The target was a GIY-YIG catalytic domain protein from Olsenella.

Target sequence: MDEGAGHYYVYVMTCADGSLYSGMTTDAVRRVREHLSRGTRSARYTRSHPVTGVAALWEAPDRSSASRLEWRLHHMTRSQKDRLVAHPRDAGHEFVAYDEAVRMAIWNSARTS

Starting nanobody (VHH), numbered sequentially along the chain: QVQLVESGGGLVQAGGSLRLSCAASGNISSIHLMGWYRQTPGSQRELVATILNYDGSFAGNTNYVDSVKGRFTISGDNAKNTVYLQMSSLKPEDTAVYYCNLRMLGTGSREGYNYWGQGTQVTVSS

Here is the predicted structure of the unmutated complex.
């Protein structure tokens, strides 16, 4: 968990086996880079399930909102998660849903280091 | 609010070069994506090139649509909050209105996330 100053992001990653991994961070580029490294700073799940992209990315207004959305994602069925990823504004009016151009830029920036 | 000022468009013969500039001003987040899109009448805006500014540096990843790879280069001048599109080996198919775009992370507002310039015409004659 990042301890950064006041901006919280919630994300959904695609993995090579077709699974989805969700989490939260205060720095999206750094977090994606950590998952790509599959080292000790990545999640246990993504160490054994290589990430292949960013399916969704939201900015939350505060940590509480981010934690609540992350909890929702962890408790969704796969079908529910797929629908939210396809319609990310459905997460709630309080969230900024970032589009594919932003998500691709973050993904590619994390891969080029 | 963020303002984007585009320049550098115009008329050029096929095989020629142009350099587009987009100067950004206002309260810009430390992480933002700048880029160029283009549009012909009756079509949607199409991505041309993007460059990520990550914590005050344009050393982030660049991305290009396939049709311009090897011919166009996007770059940034962090001190001026300006990005450039160097267009070389221009073809009549590159004729379009080119729009600068800026997308911010960490704004806290859906309306303060995405900004467009007014557009600049590029015309490539055969």
């Amino acid at each position: 968990m990042d301890e950064g100053a006041g901006h919280y992001y919630v994300y959904v990653m695609t993995c090579a086996d077709g699974s989805l991994y969700s989490g939260m961070t205060t720095d999206a580029v750094r977090r994606v880079r950590e998952h790509l490294s599959r080292g000790t700073r990545s999640a246990r799940y993504t160490r054994s399930h290589p990430v292949t992209g960013v399916a969704a990315l939201w900015e939350a207004p505060d940590r509480s909102s981010a934690s609540r959305l992350e909890w929702r994602l962890h408790h969704m069925t796969r079908s529910q998660k797929d629908r939210l990823v396809a319609h990310p504004r459905d997460a709630g009016h309080e969230f900024v849903a970032y589009d594919e151009a932003v998500r691709m830029a973050i993904w590619n920036s994390a891969r080029t280091s | 609010q963020v303002q984007l000022v585009e320049s550098g468009g115009g008329l050029v013969q096929a095989g020629g070069s142009l350099r587009l500039s987009c100067a950004a001003s206002g309260n810009i987040s430390s992480i933002h994506l700048m880029g160029w899109y283009r549009q012909t009448p009756g079509s949607q805006r199409e991505l041309v090139a993007t460059i990520l500014n990550y914590d005050g540096s344009f050393a982030g990843n660049t991305n290009y649509v396939d049709s311009v790879k090897g011919r166009f280069t996007i770059s940034g001048d962090n001190a001026k909050n300006t990005v450039y599109l160097q267009m070389s080996s221009l073809k009549p198919e590159d004729t379009a209105v080119y729009y600068c775009n800026l997308r911010m992370l960490g704004t806290g507002s859906r309306e303060g996330y995405n900004y467009w310039g007014q557009g600049t015409q590029v015309t490539v004659s055969s």

All structures and binding changes here were computed by a prediction model rather than measured.

The Y54H variant was predicted to bind the target less well than the starting design. In CDR2, Y54 had hydrogen-bonded to target D27 and packed against both D27 and V29. Histidine kept the hydrogen bond and the V29 contact but lost the packing on D27, suggesting that the larger ring covered this patch better. The edit was dropped.

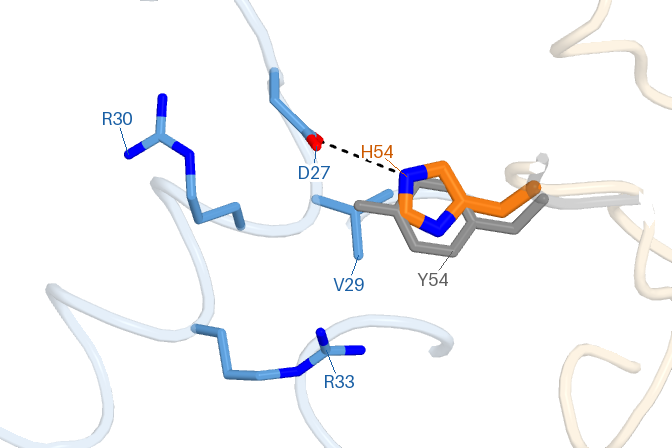
Y54H beside target D27, V29, R30 and R33, with the old side chain in gray, the new one in orange and target residues in blue. Each close-up shows one of several predicted models, with close polar atoms joined by dashes; only those that persist from model to model count as bonds in the text.

Following R103L, the modelled complex was far less stable. In CDR3, R103 had formed a salt bridge with target D99 and packed against V102. Leucine offers a carboxylate neither a charge nor a hydrogen bond, which may explain why the variant could not be placed reliably on the target. Arginine stayed.

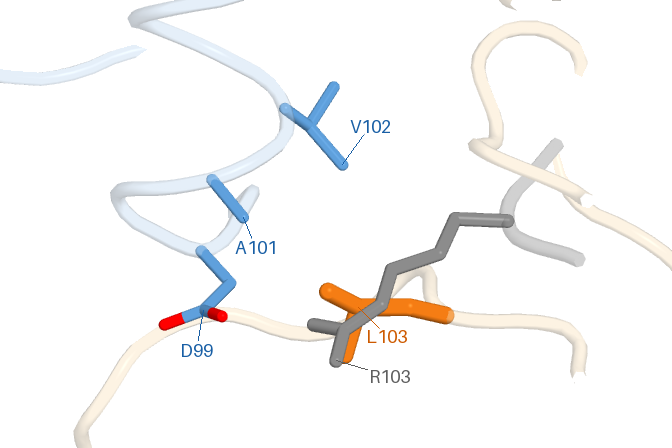
R103L with target D99, A101 and V102.

For L33V, the verdict was improved predicted binding. In CDR1, L33 had rested against A101, V102 and A105 of a target helix, and valine kept only the latter two. Elsewhere, binder Y54 gained packing on target R33, while binder L52 lost its contact with A105. The shorter hydrophobic side chain may have let the nanobody settle more comfortably against the helix. This variant became the best design so far.

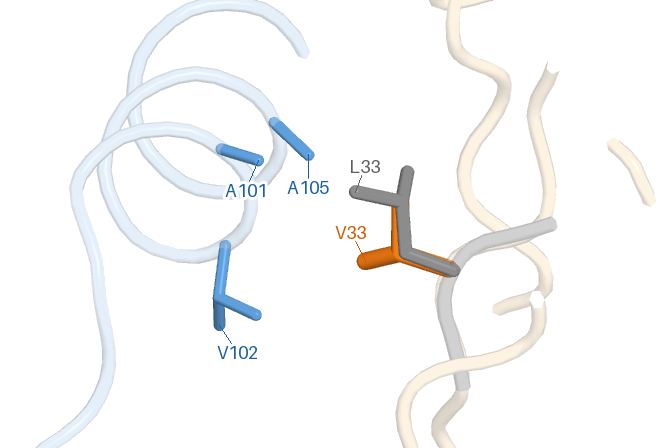
L33V with target A101, V102 and A105.

R103G was computed to be strongly unfavorable for binding. Glycine removed the side chain that had paired with target D99 and covered V102, and no dependable binding arrangement emerged. Together with the leucine result, this suggested that D99 needed a polar partner. The edit was discarded.

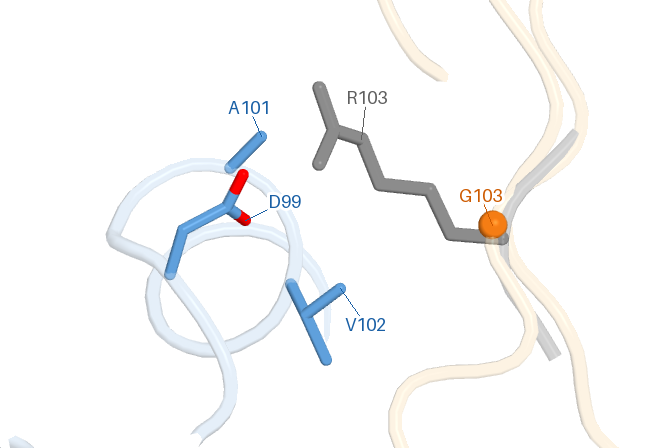
R103G, laid onto the earlier design's pose, with target D99, A101 and V102.

The predicted interaction of the L52I variant lost strength against the best design so far. In CDR2, L52 had packed on target S109, whereas isoleucine lay against A105 and I106. Binder R110 also came near the like-charged target R89. The altered branching or that repulsion may have outweighed the new hydrophobic contacts, and leucine was retained.

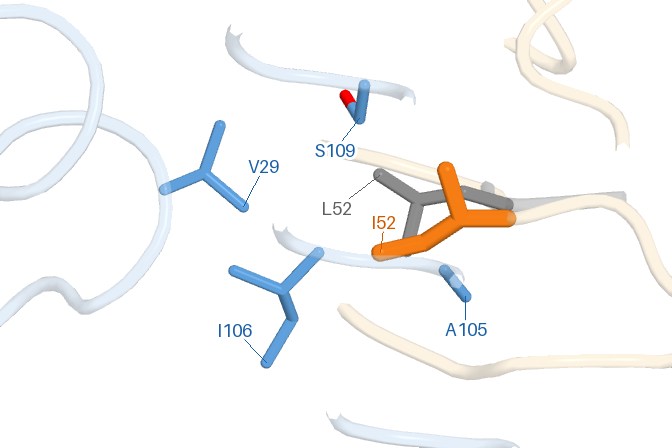
L52I with target V29, A105, I106 and S109.

In the model, the Y54L variant's binding fell far short of the best design so far. Tyrosine had hydrogen-bonded to target D27 and packed against D27, V29 and R33. Leucine, which has neither a ring nor a polar tip, only grazed V29. It was not carried forward.

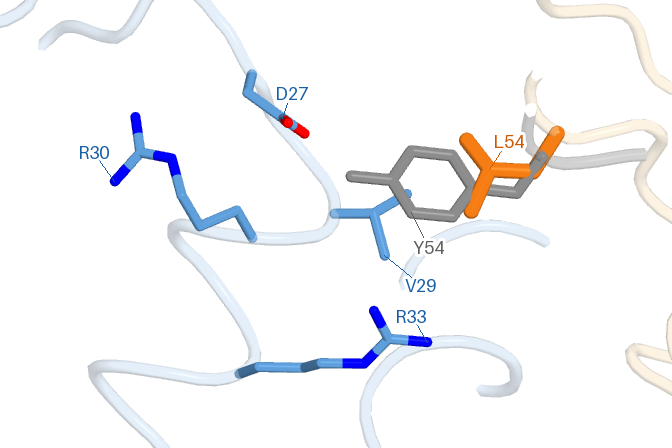
Y54L with target D27, V29, R30 and R33.

With Y54I, the complex was predicted to be much less stable. Isoleucine packed on target V29 but lost D27 and R33. Binder L52 regained target A105, while in CDR3, L105 lost its packing on target Y9 and G106 its backbone hydrogen bond to target H7. Tyrosine stayed. Both aliphatic replacements had cost more than histidine, pointing to a preference for a ring that can hydrogen-bond to D27.

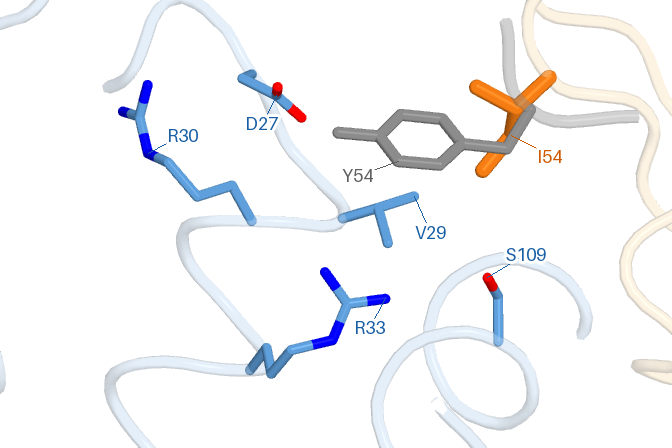
Y54I with target D27, V29, R30, R33 and S109.

The computed verdict on L52T/Y113M was greatly reduced binding. Binder L52 had contacted target S109, and Y113 in CDR3 had packed against target V96 and Y98. With a smaller polar residue at one site and no aromatic ring at the other, the model found no convincing placement. The loss could not be assigned to either edit, and both were dropped.

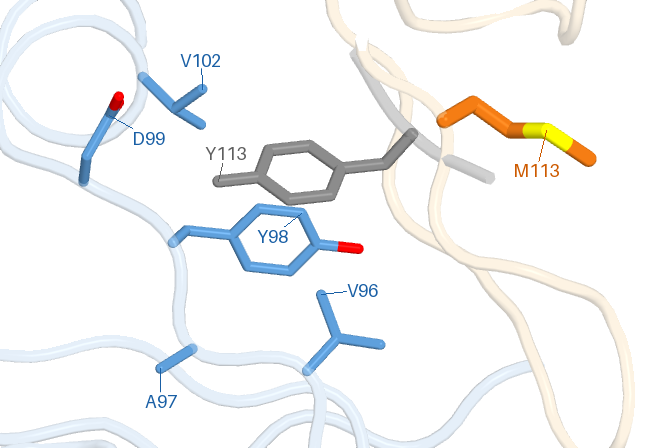
Y113M, laid onto the earlier design's pose, with target V96, A97, Y98, D99 and V102.

V33S had a strongly unfavorable predicted effect on binding. Valine had packed against target V102 and A105, and with serine the binding arrangement became uncertain. Since leucine and valine had both supported a complex, the likely problem was a small polar group facing a nonpolar patch. Valine was kept.

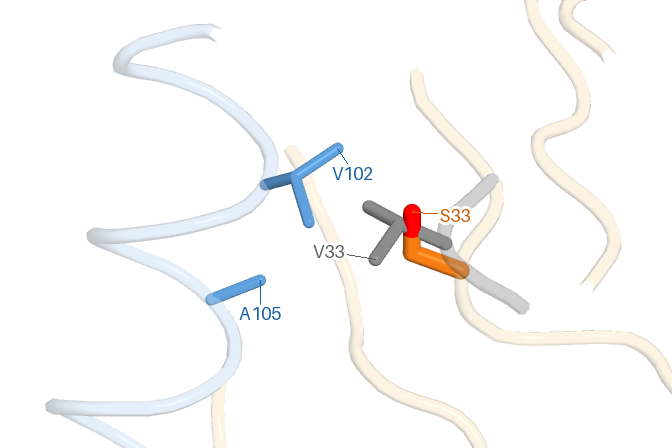
V33S, laid onto the earlier design's pose, with target V102 and A105.

The R103Q/G108M variant's modelled interaction gained strength over the best design so far. Glutamine replaced the salt bridge to target D99 with a hydrogen bond and still packed on V102, so a positive charge was not essential in this combination. In CDR3, G108 had made a backbone hydrogen bond to target E59, whereas methionine packed along E59, A60 and P61. Binder M104 also gained a backbone hydrogen bond to target Y98, and binder L105 lost contact with V102. Neither edit was tested alone, so the gain belonged to the pair, and both were carried forward.

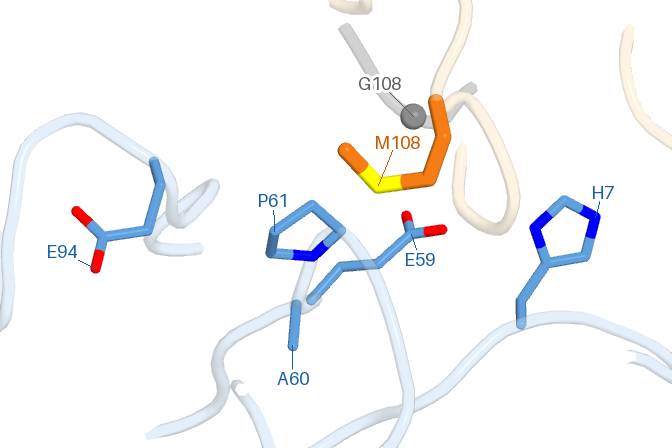
G108M with target H7, E59, A60, P61 and E94.

The T50P variant was predicted to outperform the best design so far in binding. In CDR2, T50 had only brushed target A101 and A105, but proline packed against both and against target M104. Its compact, nonpolar ring plausibly suited this helix face better than a hydroxyl-bearing side chain. Binder L47 gained contact with target E100, and L52 with V29 and A105. These gains came despite binder N61 losing its hydrogen bond and packing with target S109, and binder M104 its hydrogen bond to Y98. Proline was adopted.

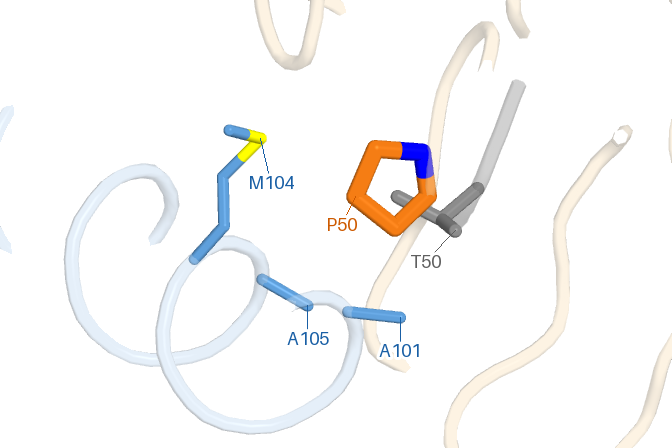
T50P with target A101, M104 and A105.

Following P50F, the computed complex was less stable. Phenylalanine kept only target A101 of proline's three partners. Binder N63 gained contact with target M104 as binder V65 lost it, and binder L105 picked up target Y9. The bulky ring probably fitted the helix less closely, and proline remained.

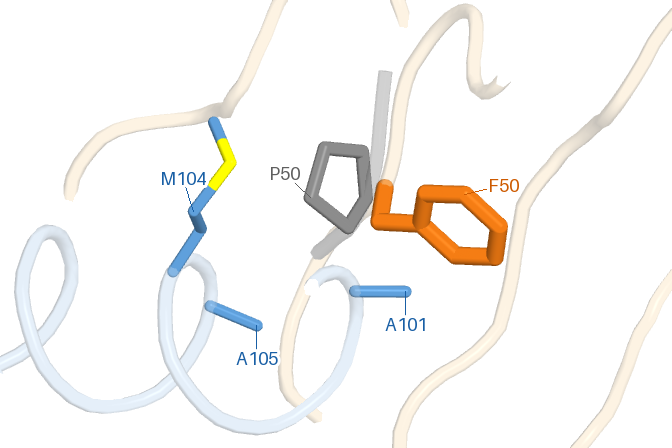
P50F with target A101, M104 and A105.

For M104H, the verdict was essentially unchanged predicted binding. At this CDR3 position, methionine and histidine alike made only marginal contact with target Y98, consistent with a side chain that contributed little to the interface. Binder V65 lost its packing on the target's own M104 without evident cost. The edit was not kept.

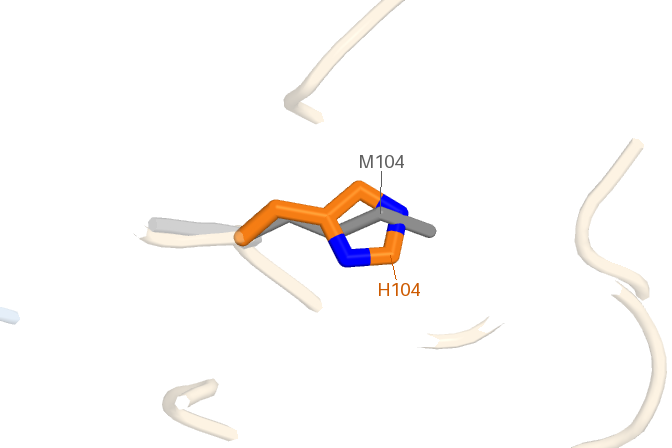
Close-up of binder M104H, with no target residue near enough to be drawn.

I51L had no clear effect on predicted binding. Both side chains at this CDR2 position scarcely reached target A105, so exchanging similar hydrophobic residues probably mattered little. Binder M104 regained its backbone hydrogen bond to target Y98, binder L105 gained target Y9, and binder V65 lost target M104. Isoleucine was retained.

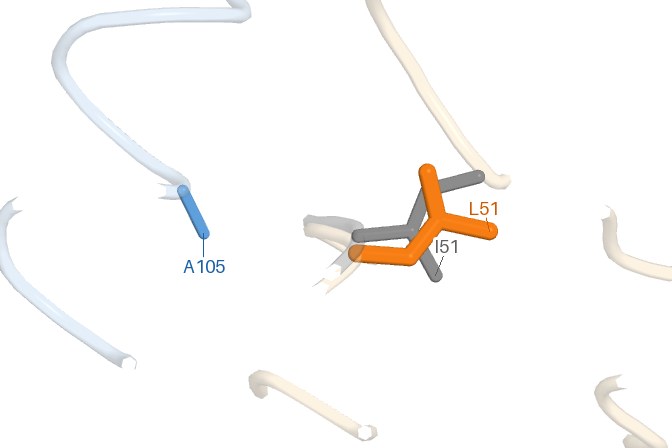
I51L with target A105.

The interaction of the I51P variant was predicted to be much weaker than that of the best design so far. Proline made no consistent contact with the target, and the nanobody shifted. Binder I31, N53 and L105 gained contacts with target V29, A105 and Y9, respectively, but V33 lost V102, and L47 lost E100 and A101. Because leucine had been tolerated, proline probably distorted the binder backbone, which directly followed P50 here. The edit was rejected.

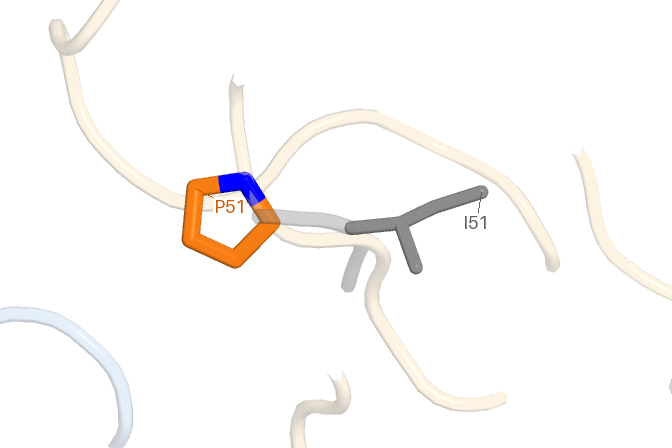
I51P, with the old binder laid onto the new pose and no target residue near enough to be drawn.

The L105I variant's predicted binding roughly paralleled that of the best design so far. In CDR3, leucine had packed on target Y98, and isoleucine added Y9 and V102. Binder L47 gained target M104 as V65 lost it, L52 gained I106, and G106 formed a backbone hydrogen bond to Y98. The contacts did not explain the absence of a gain, and leucine stayed.

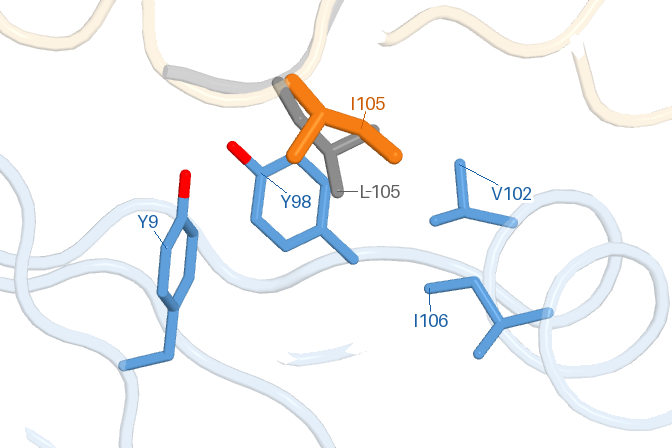
L105I with target Y9, Y98, V102 and I106.

The best design overall carried L33V/T50P/R103Q/G108M. It was predicted to bind far better than the starting nanobody, with a confidently modelled interface.

Final sequence: QVQLVESGGGLVQAGGSLRLSCAASGNISSIHVMGWYRQTPGSQRELVAPILNYDGSFAGNTNYVDSVKGRFTISGDNAKNTVYLQMSSLKPEDTAVYYCNLQMLGTMSREGYNYWGQGTQVTVSS

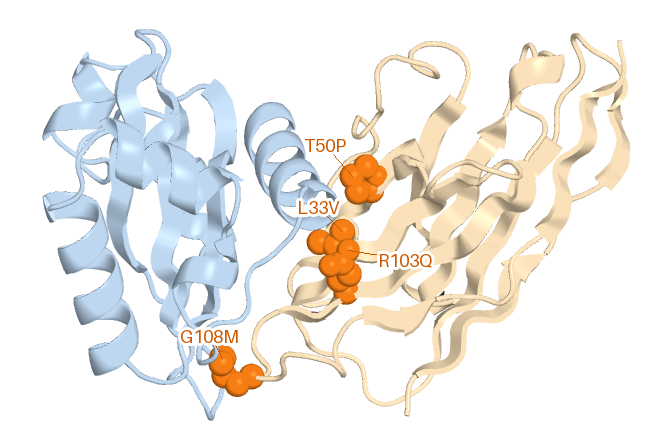
The whole final complex, with the target in pale blue, the binder in pale orange and the side chains that differ from the start as orange spheres.

The predictions favored compact, nonpolar side chains against the target helix bearing A101, V102, M104 and A105: valine at binder position 33 and proline at 50, with leucine at 52 beside them. Target D27 and V29 were best served by tyrosine at 54, which combined a ring with a hydrogen bond. Target D99 called for a long polar side chain at 103, either arginine or, as tested alongside M108, glutamine. In the rest of CDR3, leucine or isoleucine at 105 covered target Y98, the G106 backbone hydrogen-bonded to target H7, Y9 and E59, and M108 lay along target E59 to P61. Conservative exchange at binder position 51 and histidine at 104 made little difference. The predictions argued most strongly against serine at 33, proline at 51, aliphatic residues at 54, leucine or glycine at 103 and the L52T/Y113M pair, and less strongly against phenylalanine at 50, isoleucine at 52 and histidine at 54.